# A minibinder at the surface of 7,8-dihydroneopterin aldolase

The starting design is an 85-residue minibinder that rests its second and third helices against the target, 7,8-dihydroneopterin aldolase. Every structure and binding outcome described here is computed rather than measured.

Starting design: GEEYEEVSEEEFQRLKREALEILRRNPGLMRQIAYVLRMFDKKGSREKIPAIAEYIISQFEGRSLSEEEKRRLLRFAAARMLRRQ

Target: MIVKQSKILLNNLRFHAFHGVLPQERVVGNDYVVSLDIACDLAKAMQSDDVGDTLNYAEVYQVVAAEMNEPCNLLEFLAGRMGSRLLETFPQIDELTLRIVKHNPPMGADCDGAGVEVHLINDKTELQTSVLS

Binder helix 2 reaches target H16, D31, N104 and D110. Helix 3 lies against a short target helix bearing Q24, V27 and V28, and against the loop around target P106. Each variant is made from the best design so far and compared with it.

## The two helices and the adjoining loop

Binder K43, in helix 2, rests against target H16. What does K43Y do?

Result: The variant ranks far lower, with no reliable placement on the target. A rigid ring may not fit where the flexible lysine does.

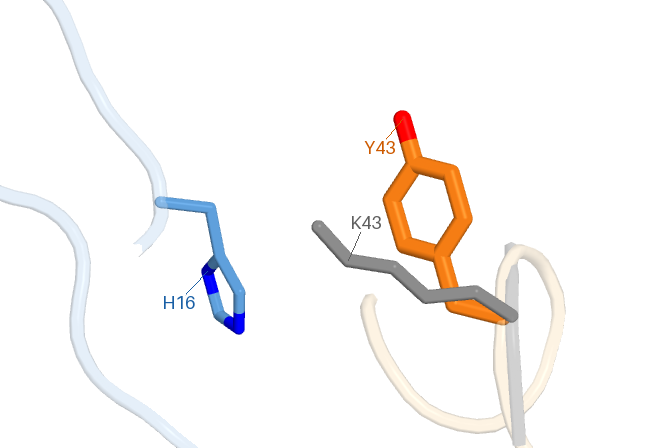
K43Y overlaid on the earlier pose near target H16, with the old side chain gray, the new one orange and target residues blue. Only one of the repeated predictions is pictured each time, with dashes for its possible hydrogen bonds; a bond that most other predictions lack is treated as absent in the text.

In helix 3, Y55 touches target Q24, V28 and P106 and hydrogen-bonds to N30 and the N104 backbone. How does Y55V fare?

Result: It is a far poorer predicted binder, and its pose is uncertain. Valine is probably too short to bridge the target's helix and loop.

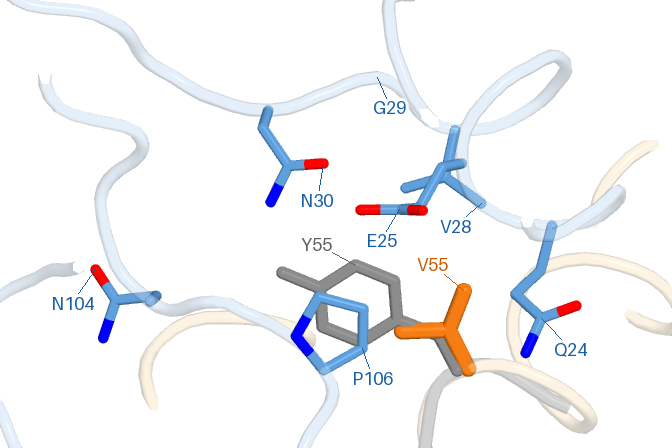
Y55V overlaid on the earlier pose, near target Q24, V28, N30 and P106.

E61, in a binder loop, only grazes target M107 and G108. Does E61S matter?

Result: Much weaker binding is expected, and no dependable pose emerges. The glutamate's slight contacts do not explain this.

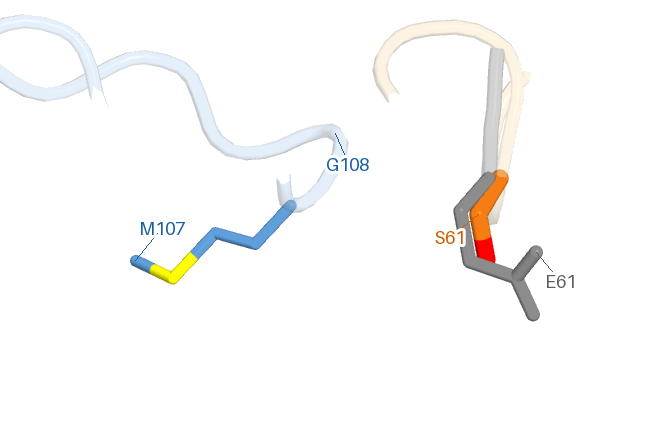
E61S overlaid on the earlier pose, beside target M107 and G108.

Y35, in helix 2, lies against target D31 and N104 and hydrogen-bonds to D31. What follows from Y35R?

Result: The design ranks lower and cannot be placed with confidence. Although arginine could pair with aspartate, the flat ring may suit this surface better.

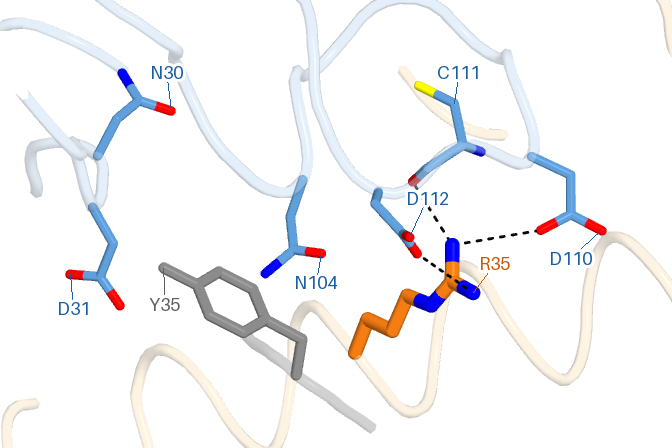
Y35R with target D31, N104 and D110.

I52, in helix 3, sits against target V28. How does I52Y compare?

Result: This is a better predicted binder, and I52Y is carried forward. Y52 still meets V28, binder K48 gains contact with target V27, and binder Q32 loses its hydrogen bond to the target C111 backbone. The larger ring may cover the nonpolar valine patch more fully.

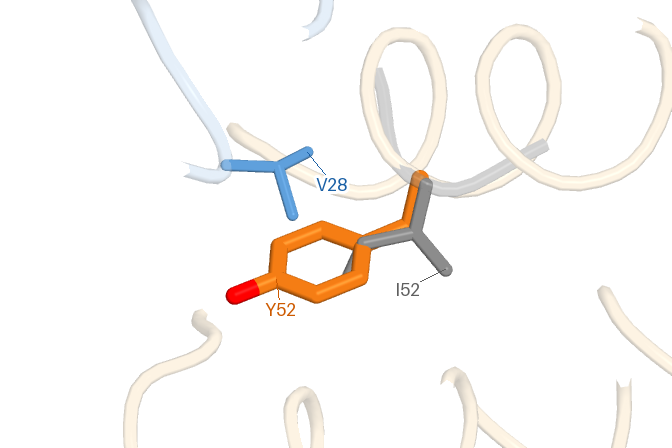
I52Y beside target V28.

## Facing the target loop from N104 to C111

Q32, in helix 2, now only brushes target N104, A109 and C111. What happens with Q32M?

Result: It ranks far lower, without a trustworthy pose. Methionine lacks glutamine's amide, which may be needed beside the loop's polar backbone.

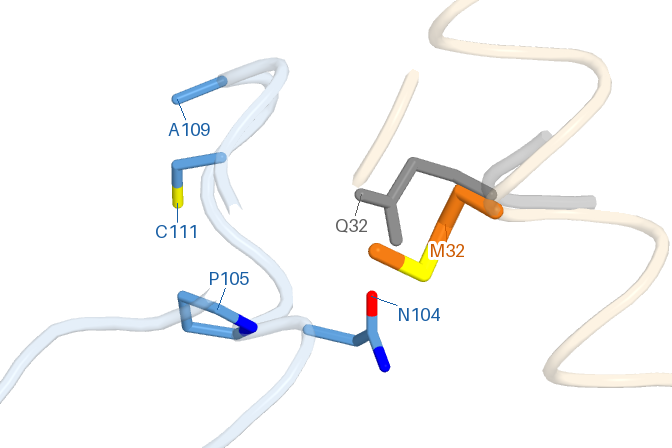
Q32M near target N104, P105, A109 and C111.

What about Q32L, which replaces the same lightly engaged glutamine with a branched side chain?

Result: The variant is expected to be a much weaker binder. L32 settles against target N104, and binder R31 gains a hydrogen bond to that residue. These contacts apparently cannot make up for the amide.

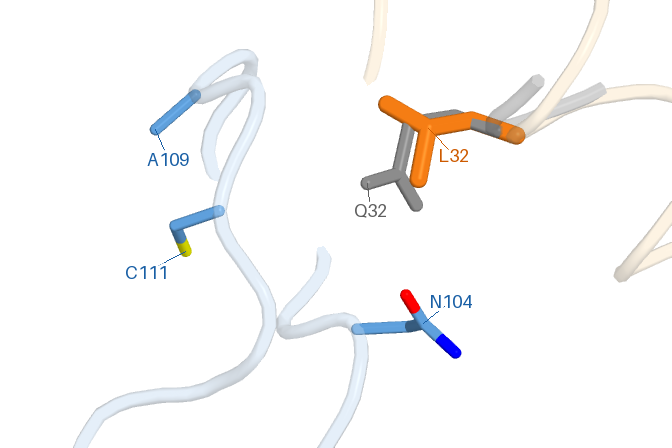
Q32L near target N104, A109 and C111.

## Helix 3 between target Q24 and P106

Binder S58 hydrogen-bonds to target Q24, touches P106 and shares a backbone-to-backbone hydrogen bond with G108. What does S58T change?

Result: The ranking is about the same, and serine stays. T58 keeps the Q24 and P106 contacts but not the G108 bond, while binder Q32 gains a hydrogen bond to the target A109 backbone. The retained hydroxyl probably makes the swap tolerable.

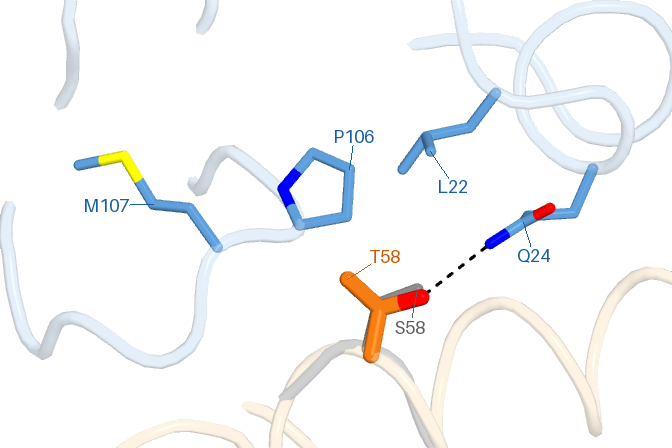
S58T among target L22, Q24, P106 and M107.

Binder Y55 spans target Q24, V28 and P106, with hydrogen bonds to N30 and N104. Where does Y55N rank?

Result: Far lower. N55 only skims Q24, V28 and P106, and binder Q59 loses its packing against P106, though binder M39 gains contact with target H16. A short polar side chain likely leaves this largely nonpolar space unfilled.

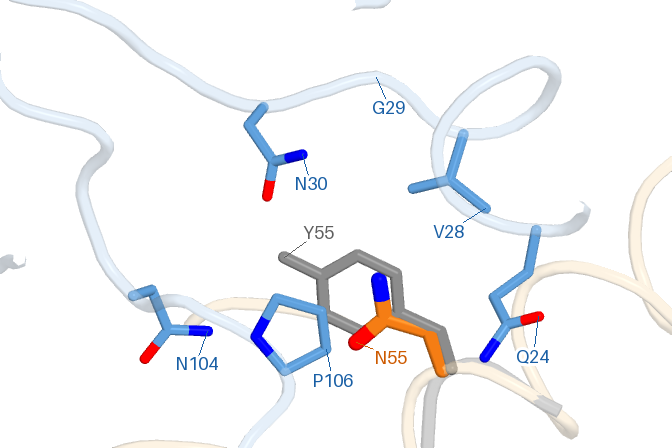
Y55N among target Q24, V28, N30 and P106.

How does the design respond to S58P, at the serine that contacts target Q24, P106 and G108?

Result: It becomes a far poorer predicted binder, with no settled placement. Proline has neither a hydroxyl nor a backbone NH, so it may both lose the Q24 bond and distort helix 3.

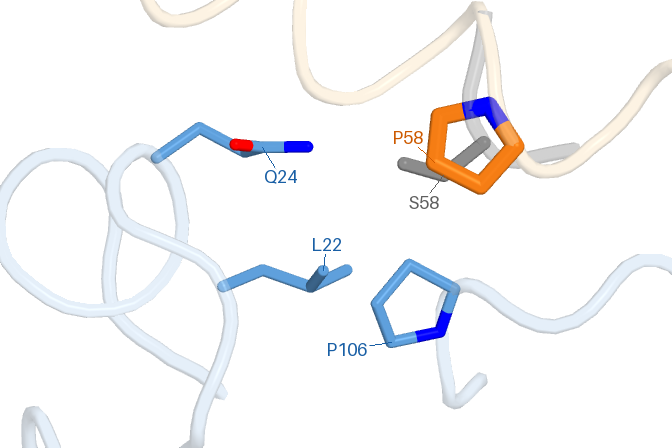
S58P with target L22, Q24 and P106.

## The binder loop after helix 3

Binder E61 has only glancing contact with target M107 and G108. What is the effect of E61L?

Result: The design ranks far lower and its pose is unreliable, as with serine. The contacts again offer no explanation, though glutamate might support the binder's own structure.

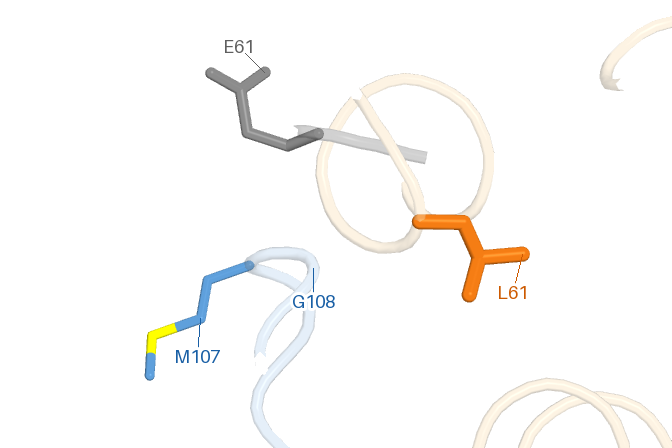
E61L overlaid on the earlier pose, beside target M107 and G108.

Binder R63 forms a salt bridge with target D110 and a hydrogen bond to the G108 backbone. How does R63S fare?

Result: Predicted binding is essentially unchanged, and the mutation is not kept. S63 makes no lasting target contact, which suggests that the arginine's bonds add little.

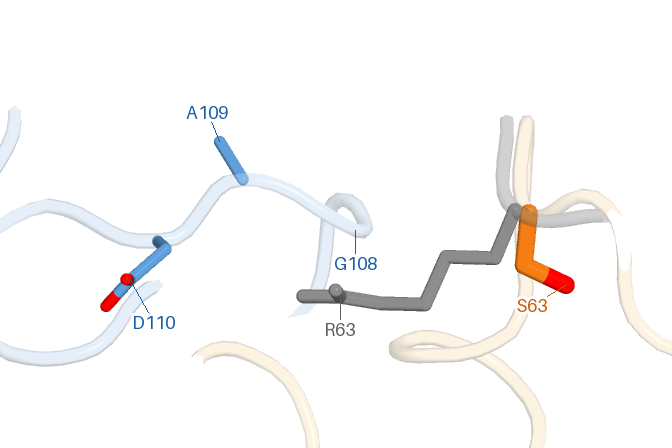
R63S near target G108, A109 and D110.

What if R63E reverses the charge of that arginine, the partner of target G108 and D110?

Result: This also ranks about level, so R63 stays. E63 has no stable contact, while binder Q32 gains packing against target D110 and hydrogen bonds to D110 and the C111 backbone. The loop may let glutamate point away from the like charge.

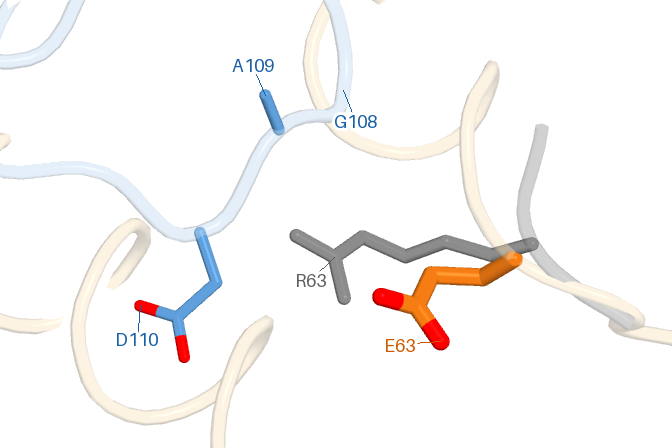
R63E near target G108, A109 and D110.

## Along the target's short helix

E54, in helix 3, leans on target Q24. What does E54N do?

Result: The ranking hardly moves, and E54 is retained. N54 also touches Q24, and binder Q32 gains a hydrogen bond to the target C111 backbone. The Q24 contact seems not to need a charge.

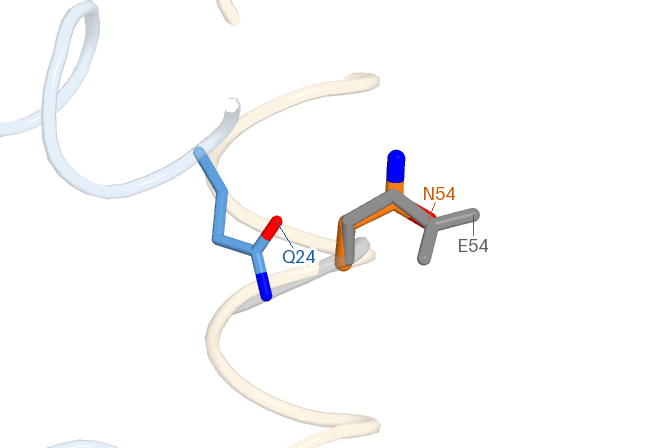
E54N beside target Q24.

Binder Y55 combines packing against target Q24, V28 and P106 with hydrogen bonds to N30 and N104. How does Y55M compare?

Result: The variant is expected to be a stronger binder, and Y55M joins I52Y. M55 gives up both hydrogen bonds but contacts target Q24, E25, V28 and P106. Binder Q32 regains its bond to the target C111 backbone, and binder Q59 stops packing against P106. Together with valine and asparagine, this suggests that nonpolar reach matters more here than hydrogen bonding.

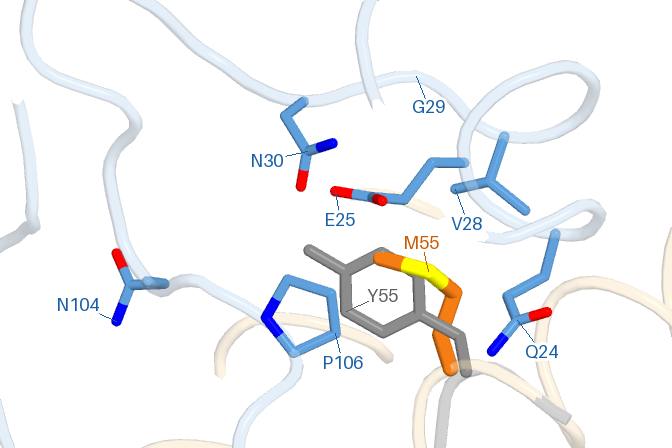
Y55M among target Q24, E25, V28 and P106.

## The backbone of the target loop

In the best design so far, binder Q32 hydrogen-bonds to target N104 and the C111 backbone. What does Q32L do in this setting?

Result: It ranks far lower, this time without a credible pose. Leucine's side chain can form neither bond, again pointing to a role for the amide.

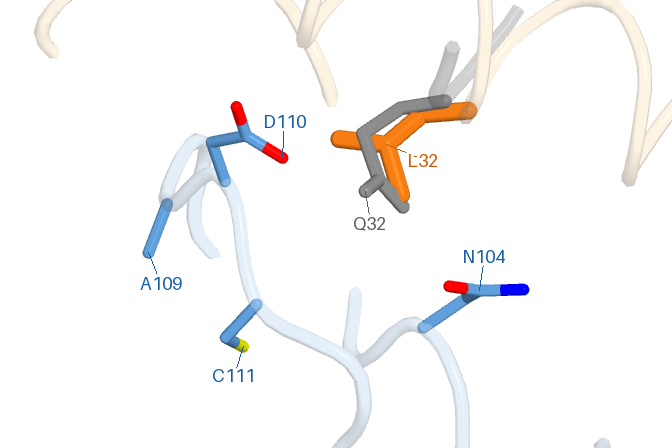
Q32L with target N104, A109, D110 and C111.

Q59, in helix 3, hydrogen-bonds to the backbone of target P105 and G108. What follows from Q59M?

Result: The design ranks higher, and Q59M is kept. M59 trades those bonds for packing against target P106. Binder Q32 shifts its hydrogen bonds from target N104 and C111 to the M107 and A109 backbone, binder R31 adds packing against target D110, and binder S58 loses its bond to target G108. Methionine may suit the nonpolar proline ring, though the rearranged neighbours could also contribute.

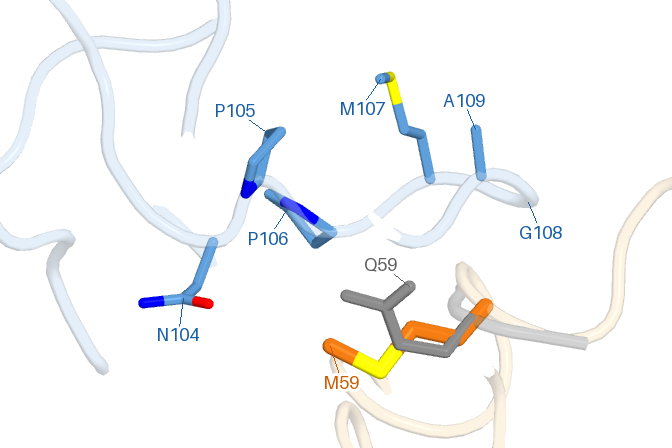
Q59M beside target P105, P106, M107 and G108.

## The whole interface

The best design overall carries I52Y/Y55M/Q59M. It ranks far higher than the start, and its interface is predicted with confidence.

Final design: GEEYEEVSEEEFQRLKREALEILRRNPGLMRQIAYVLRMFDKKGSREKIPAYAEMIISMFEGRSLSEEEKRRLLRFAAARMLRRQ

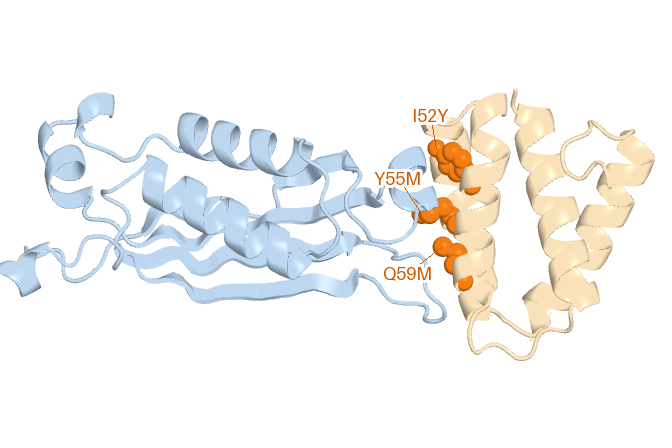
The final complex, with the target pale blue, the binder pale orange and side chains that differ from the start as orange spheres.

The predictions favor a largely nonpolar face on binder helix 3: tyrosine at 52 over target V28, methionine at 55 between the target's short helix and P106, and methionine at 59 against P106. Beside them, a small hydroxyl-bearing residue at 58 bonds to target Q24.

On helix 2, they favor glutamine at 32 for the target loop's backbone, tyrosine at 35 for target D31 and N104, and lysine at 43 for target H16. Binder R31 pairs with target D110, but no variant tests its importance. Binder positions 54 and 63 tolerate the replacements tried.

The changes to avoid, by these predictions, are short side chains at 55, nonpolar ones at 32, proline at 58, arginine at 35, tyrosine at 43, and replacing E61, however little of the target it touches.